Mutating a minibinder against a DUF2829 domain-containing protein

The target was a DUF2829 domain-containing protein from Bacillota.

Target sequence: MNIIEAIKKALQENKAITNPDDLEGGLAFLPTNSDCFGIVLMPTEPILDRKDGISTEVWQAPGRFWNPRAADLLREDWELV

Starting binder: PSAMDVYKEVLEATKGIDSAEELTAIFKNIASKFVNEEEFEDLLAIFRSEGVFSDETIKMFNAAYNIVKRRNQ

Computed backbone of the complex, before any changes:
Amino acid sequence: MNIIEAIKKALQENKAITNPDDLEGGLAFLPTNSDCFGIVLMPTEPILDRKDGISTEVWQAPGRFWNPRAADLLREDWELV
Amino acid sequence: PSAMDVYKEVLEATKGIDSAEELTAIFKNIASKFVNEEEFEDLLAIFRSEGVFSDETIKMFNAAYNIVKRRNQ
Repeated sequence: MNIIEAIKKALQENKAITNPDDLEGGLAFLPTNSDCFGIVLMPTEPILDRKDGISTEVWQAPGRFWNPRAADLLREDWELV
Repeated sequence: PSAMDVYKEVLEATKGIDSAEELTAIFKNIASKFVNEEEFEDLLAIFRSEGVFSDETIKMFNAAYNIVKRRNQ
């Protein structure tokens, strides 16, 4: 899908969009129509958090916003996640 | 835990949080506790009936659940 088709479908299905390269890097992008939220960068993998010898999976906030390149907007292999 | 118990956990965990990235991280961590979709749909119904969170915020929680669910497949 191109990005326009992917965003429309993601909004209908309450899903994020990604592509093979970003998915391999553990990233997806949640479209919203919120002025406050915009498009939210969403990790697709947790990290391991070790405390007191115990490892647990934890989902972290990414600490940055999505800053797309022109190629990101132009690619046609967007998929839902 | 019941859907109402989890809703109360969400309320407490999101207190004072207004960053979308922090909210979705919290949502994913809580959503990972659900075993089946029926329990999650009960929680969404509570979100809608309580009226504390906006529709956009509830949609973000739904999207966070979808990512967690897909990873576990």

All structures and outcomes described here were computed, and none was tested by experiment.

The first step, Lys28Met in the binder's helix 2, was predicted to improve binding. The lysine had hydrogen-bonded to the backbone of target Pro43 and rested against Trp59. Methionine gave up the bond but lay against both residues, suggesting that these rings suited an uncharged, flexible chain. This design became the incumbent, the best so far and the basis for further mutation.

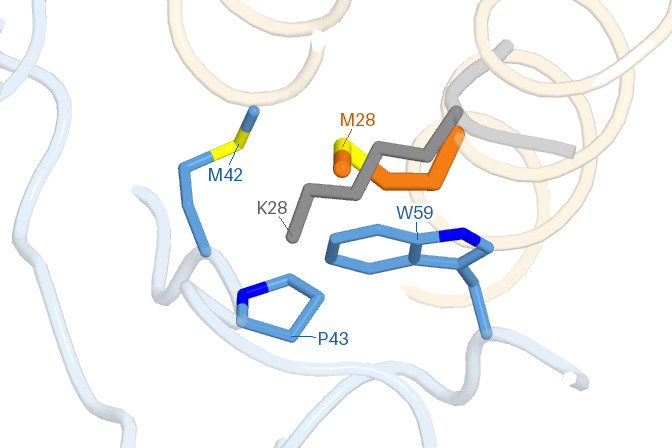
Lys28Met beside target Met42, Pro43 and Trp59, with the old side chain gray, the new one orange and target residues blue. Here and below, any dashes link polar atoms that lie close in one sampled model; the description keeps to bonds found in a majority of the models.

Met60Ile, in helix 4, left computed binding about level. Isoleucine kept the contacts with target Leu30 and Phe37 and added Val40, while binder Lys59 gained a hydrogen bond to target Asn14. Either hydrophobic side chain apparently served, and the incumbent stayed.

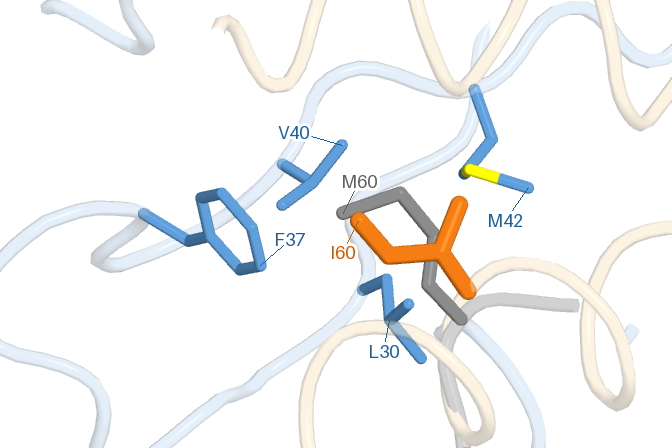
Met60Ile with target Leu30, Phe37, Val40 and Met42.

Glu21Asn, Ala25Pro and Ile67Leu together were computed to be unfavorable and were dropped. Asn21 lost the glutamate's salt bridge to target Arg64 and its contacts with Ala61 and Gly63. Pro25 met target Ala61, and Leu67 added Pro43 to its neighbors. The lost charge pair or proline's strain on helix 2 could have been responsible.

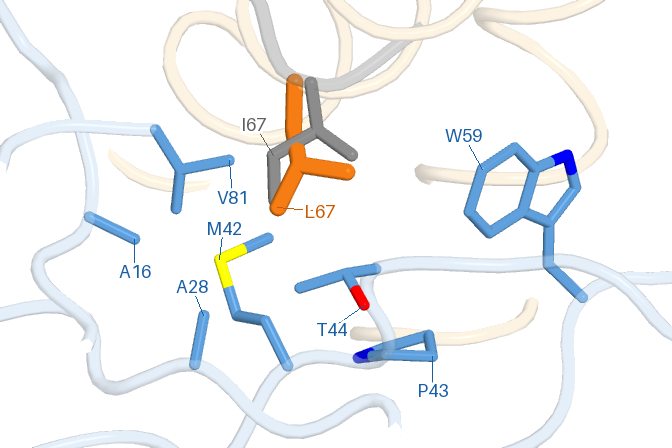
Ile67Leu among target Met42, Pro43, Thr44 and Trp59.

With Lys59Leu, Met60Ile and Arg70His, computed binding went up, giving a new incumbent. Binder Lys59 had only grazed target Asn14, whereas leucine settled against Asn14, Leu30 and Thr32. Ile60 reached target Met42, His70 kept the arginine's contact with Val81, and binder Ile67 now met Val81 too. Since Met60Ile alone had been neutral, the leucine's wider nonpolar contact was a plausible but unproven source of the gain.

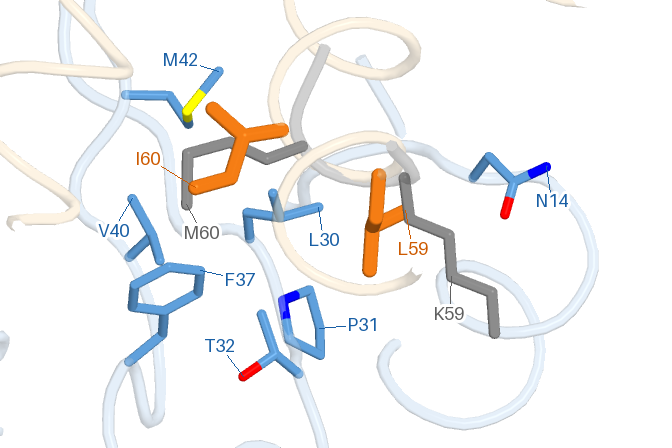
Met60Ile and Lys59Leu near target Asn14, Leu30, Thr32, Phe37 and Met42.

Arg48Lys, Glu50Lys and Ile60Leu made little difference to predicted binding and were not kept. The first two lay in helix 3, without lasting contact with the target before or after. Leu60 held target Leu30 and Met42 but let go of Phe37, which binder Leu23 picked up, perhaps in compensation.

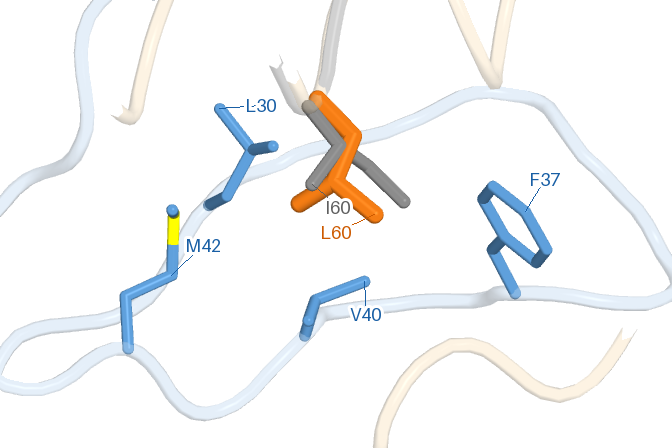
Ile60Leu with target Leu30, Phe37, Val40 and Met42.

Ala20Trp was predicted to impair binding severely and was rejected. The alanine had fitted against target Phe37 and Val40. Tryptophan also reached Pro62 and Arg64, but contacts were lost between binder Glu21 and target Gly63, Thr24 and target Met42, and Glu56 and target Ser34. The large ring seemed to push the binder out of its seat.

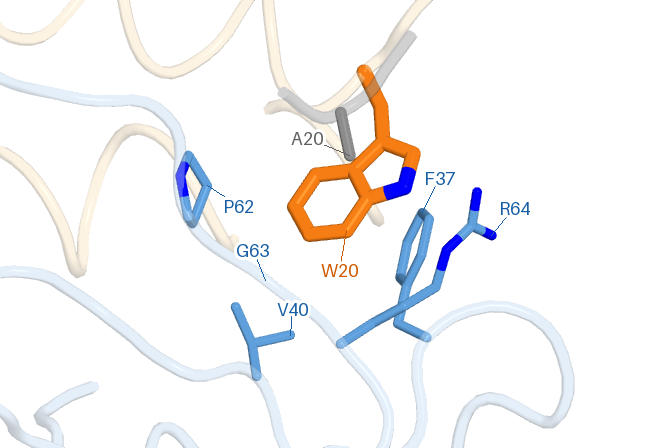
Ala20Trp near target Phe37, Val40, Pro62 and Arg64, with the old binder superposed on the new pose.

Computed binding fell with Ser32Ala, so serine stayed. It had lain against target Trp59, which alanine scarcely reached. Removing only a hydroxyl group apparently loosened the fit around that ring.

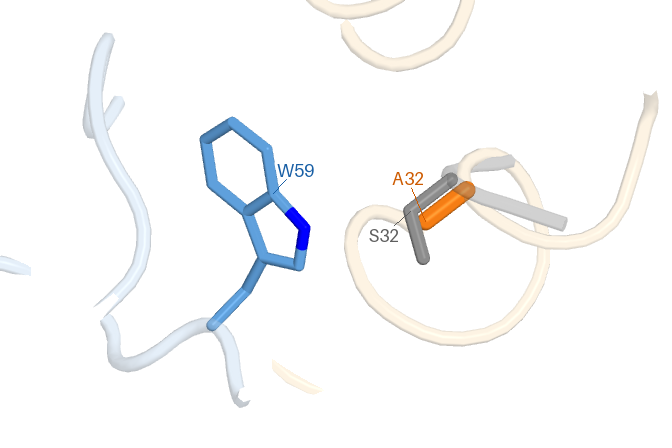
Ser32Ala beside target Trp59.

The next step, Asn62Gln, was computed to be roughly neutral and was not adopted. Both amides touched target Asn14, so the extra methylene seemed to offer nothing.

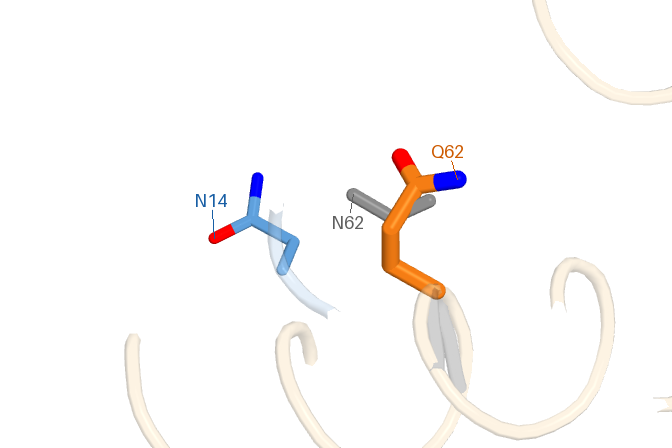
Asn62Gln beside target Asn14.

Thr24Val, Glu56Asp and Arg71Tyr were jointly computed to be favorable and formed the new incumbent. Val24 kept the contacts with target Met42 and Ala61, presenting a methyl in place of a hydroxyl to these nonpolar neighbors. Asp56 stayed against target Ser34 and Phe37, and binder Leu23 gained Phe37. Tyr71 gave up the arginine's salt bridges to target Glu45 and Glu57, instead lying along Glu45, Pro46 and Trp59 and hydrogen-bonding to Glu57. The gain could not be assigned to any one mutation.

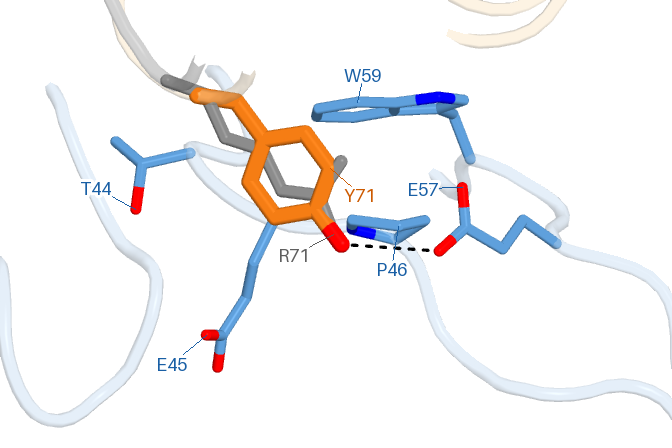
Arg71Tyr with target Glu45, Pro46, Glu57 and Trp59.

Glu21Tyr hardly altered predicted binding, and the incumbent stood. Tyrosine covered the same target residues as glutamate, Ala61, Gly63 and Arg64, implying that a negative charge was dispensable here.

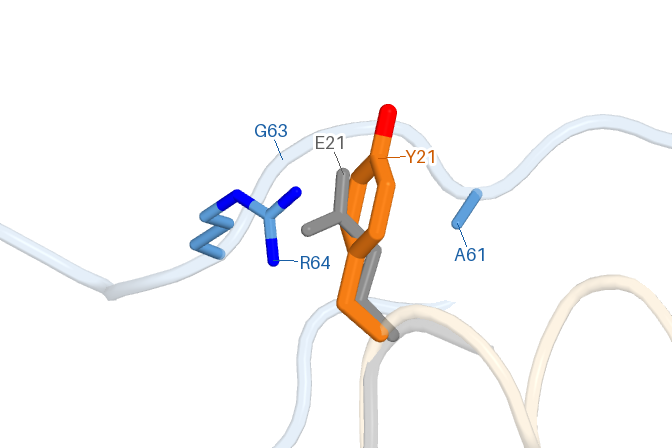
Glu21Tyr against target Ala61, Gly63 and Arg64.

Asn29Tyr was predicted to impair binding and was discarded. The asparagine had touched target Trp59 and hydrogen-bonded to its backbone. Tyrosine made no persistent contact, and binder Ser32 also lost Trp59, although Val68 gained it. The short amide probably anchored helix 2 in a way the ring could not.

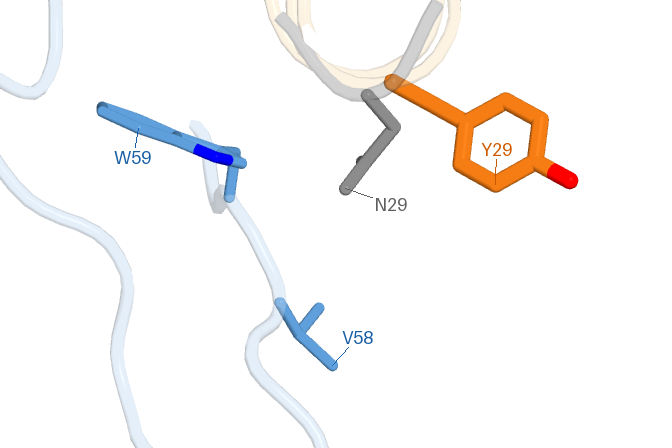
Asn29Tyr near target Val58 and Trp59.

Under Asp18Leu, Glu21Ala and Asn62Val, computed binding dropped sharply, and none was retained. Loop residue 18 lost its faint contact with target Phe37, Ala21 withdrew from Gly63 and Arg64, and Val62 only skimmed Asn14. Binder Ala20 and Leu23 also left target Phe37, suggesting that the start of helix 2 had shifted.

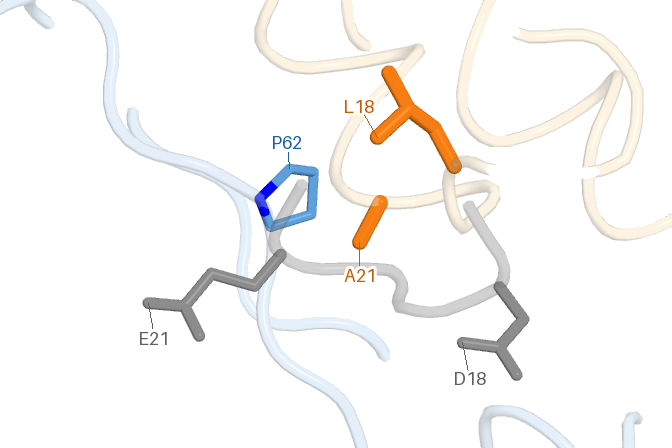
Glu21Ala and Asp18Leu with target Pro62, the old binder superposed on the new pose.

Ala63Val, Asn66Leu and Tyr71His were computed to be strongly unfavorable and were set aside. Val63 added target Lys15 and Met42 to the alanine's contact with Leu30. Leu66 could not reproduce the asparagine's hydrogen bond to the backbone of target Asn14, and His71 lost Glu45 and Glu57. Binder Leu59 and Asn62 also lost contacts, as might happen if helix 4 were crowded or had lost an anchor.

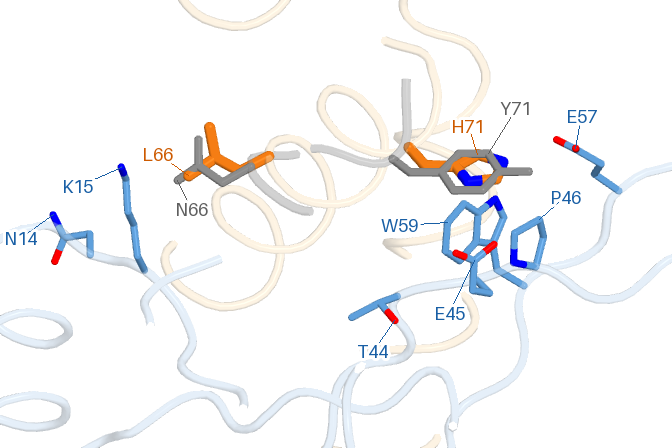
Tyr71His and Asn66Leu with target Asn14, Lys15, Glu45, Pro46, Glu57 and Trp59.

Predicted binding went down with Ala25Tyr, Asn66Lys and Val68Met, leaving the incumbent in place. Tyr25 spread over target Trp59, Gln60 and Ala61, Met68 leaned on Trp59, and Lys66 bonded to the backbone of Glu13 instead of Asn14. Meanwhile binder Ala20, Glu21 and Leu23 each lost a contact. Added bulk around target Trp59 may have come at their expense.

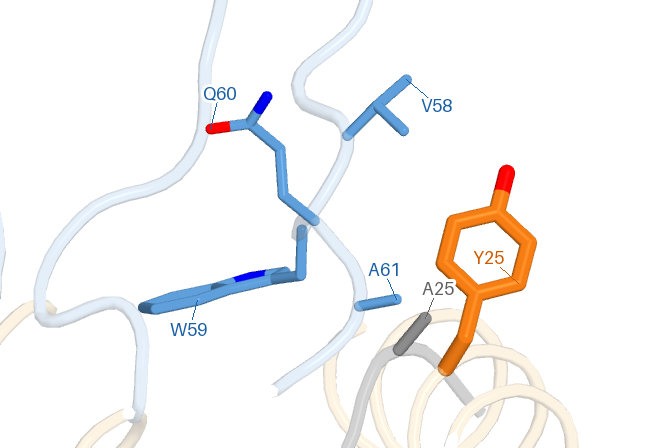
Ala25Tyr beside target Trp59, Gln60 and Ala61.

Tyr71His alone was computed to be about neutral and was not carried forward. Histidine stayed against target Pro46 and Trp59, and losing the Glu45 contact and the hydrogen bond to Glu57 seemed to cost little. The earlier large decline therefore pointed toward Ala63Val, Asn66Leu or the combination of mutations.

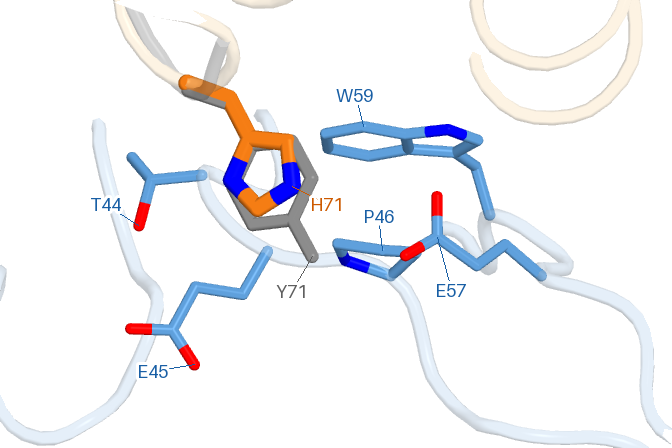
Tyr71His with target Glu45, Pro46, Glu57 and Trp59.

Asn29Ile, Asn66Thr and Val68Arg were predicted to impair binding greatly and were rejected. Ile29 and Thr66 both lost hold of the target, removing the backbone hydrogen bonds to Trp59 and Asn14. Arg68 reached target Trp59, but binder Ala20, Glu21 and Leu23 again shed contacts. The result was consistent with an anchoring role for the asparagines.

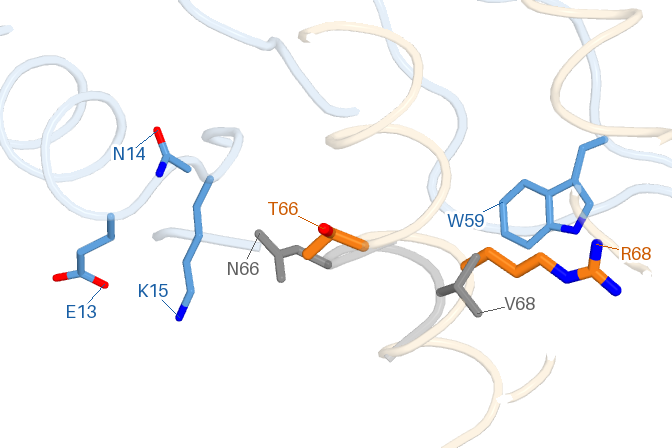
Asn66Thr and Val68Arg near target Asn14, Lys15 and Trp59.

Glu21Leu, Asp56Gln and Tyr71Lys sent computed binding steeply down and were not kept. Leu21 traded target Ala61 for Phe37 and Pro62, Gln56 lost Ser34, and Lys71 lost the hydrogen bond to Glu57, which histidine had shown to be expendable. Binder Ala20, Leu23 and Leu59 lost contacts with target Val40, Phe37 and Leu30, respectively. This disturbance of the hydrophobic patch may have mattered more.

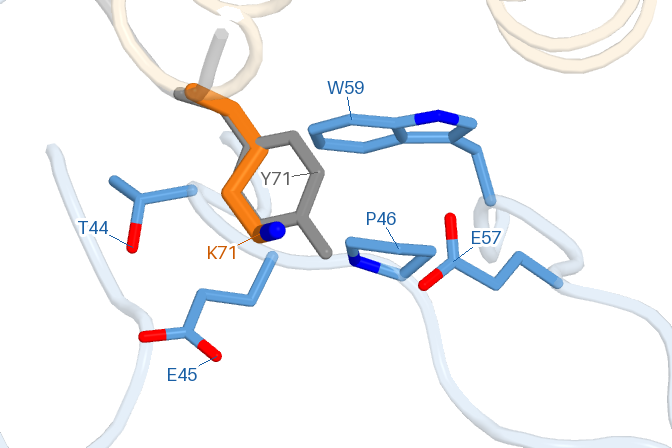
Tyr71Lys with target Glu45, Pro46, Glu57 and Trp59.

The best design overall carried Thr24Val, Lys28Met, Glu56Asp, Lys59Leu, Met60Ile, Arg70His and Arg71Tyr. It was predicted to bind far better than the starting binder, with a confidently modelled interface.

Final binder: PSAMDVYKEVLEATKGIDSAEELVAIFMNIASKFVNEEEFEDLLAIFRSEGVFSDDTILIFNAAYNIVKHYNQ

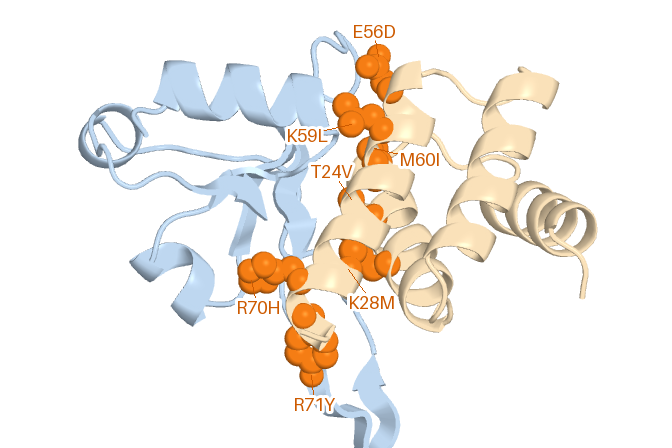
The final complex, with the target pale blue, the binder pale orange and side chains differing from the start shown as orange spheres.

The predictions favored a binder whose helices 2 and 4 covered target Leu30, Phe37, Val40 and Met42 with nonpolar side chains of modest size. The favored design had Ala20, Leu23, Val24, Leu59, Ile60 and Ala63 there, with methionine or leucine also tolerated at position 60 and Asp56 beside target Ser34. Around target Trp59, the preferred set was binder Met28, Ser32, Ile67 and a tyrosine or histidine ring at 71. Asparagines at binder positions 29 and 66 supplied hydrogen bonds to the target backbone, and every design replacing either fared worse, although position 66 was never mutated alone. Binder position 21 accepted glutamate or tyrosine, and position 62 either amide. The predictions argued against bulk at position 20, trimming Ser32, and extra contacts gained by unseating the binder from the hydrophobic patch.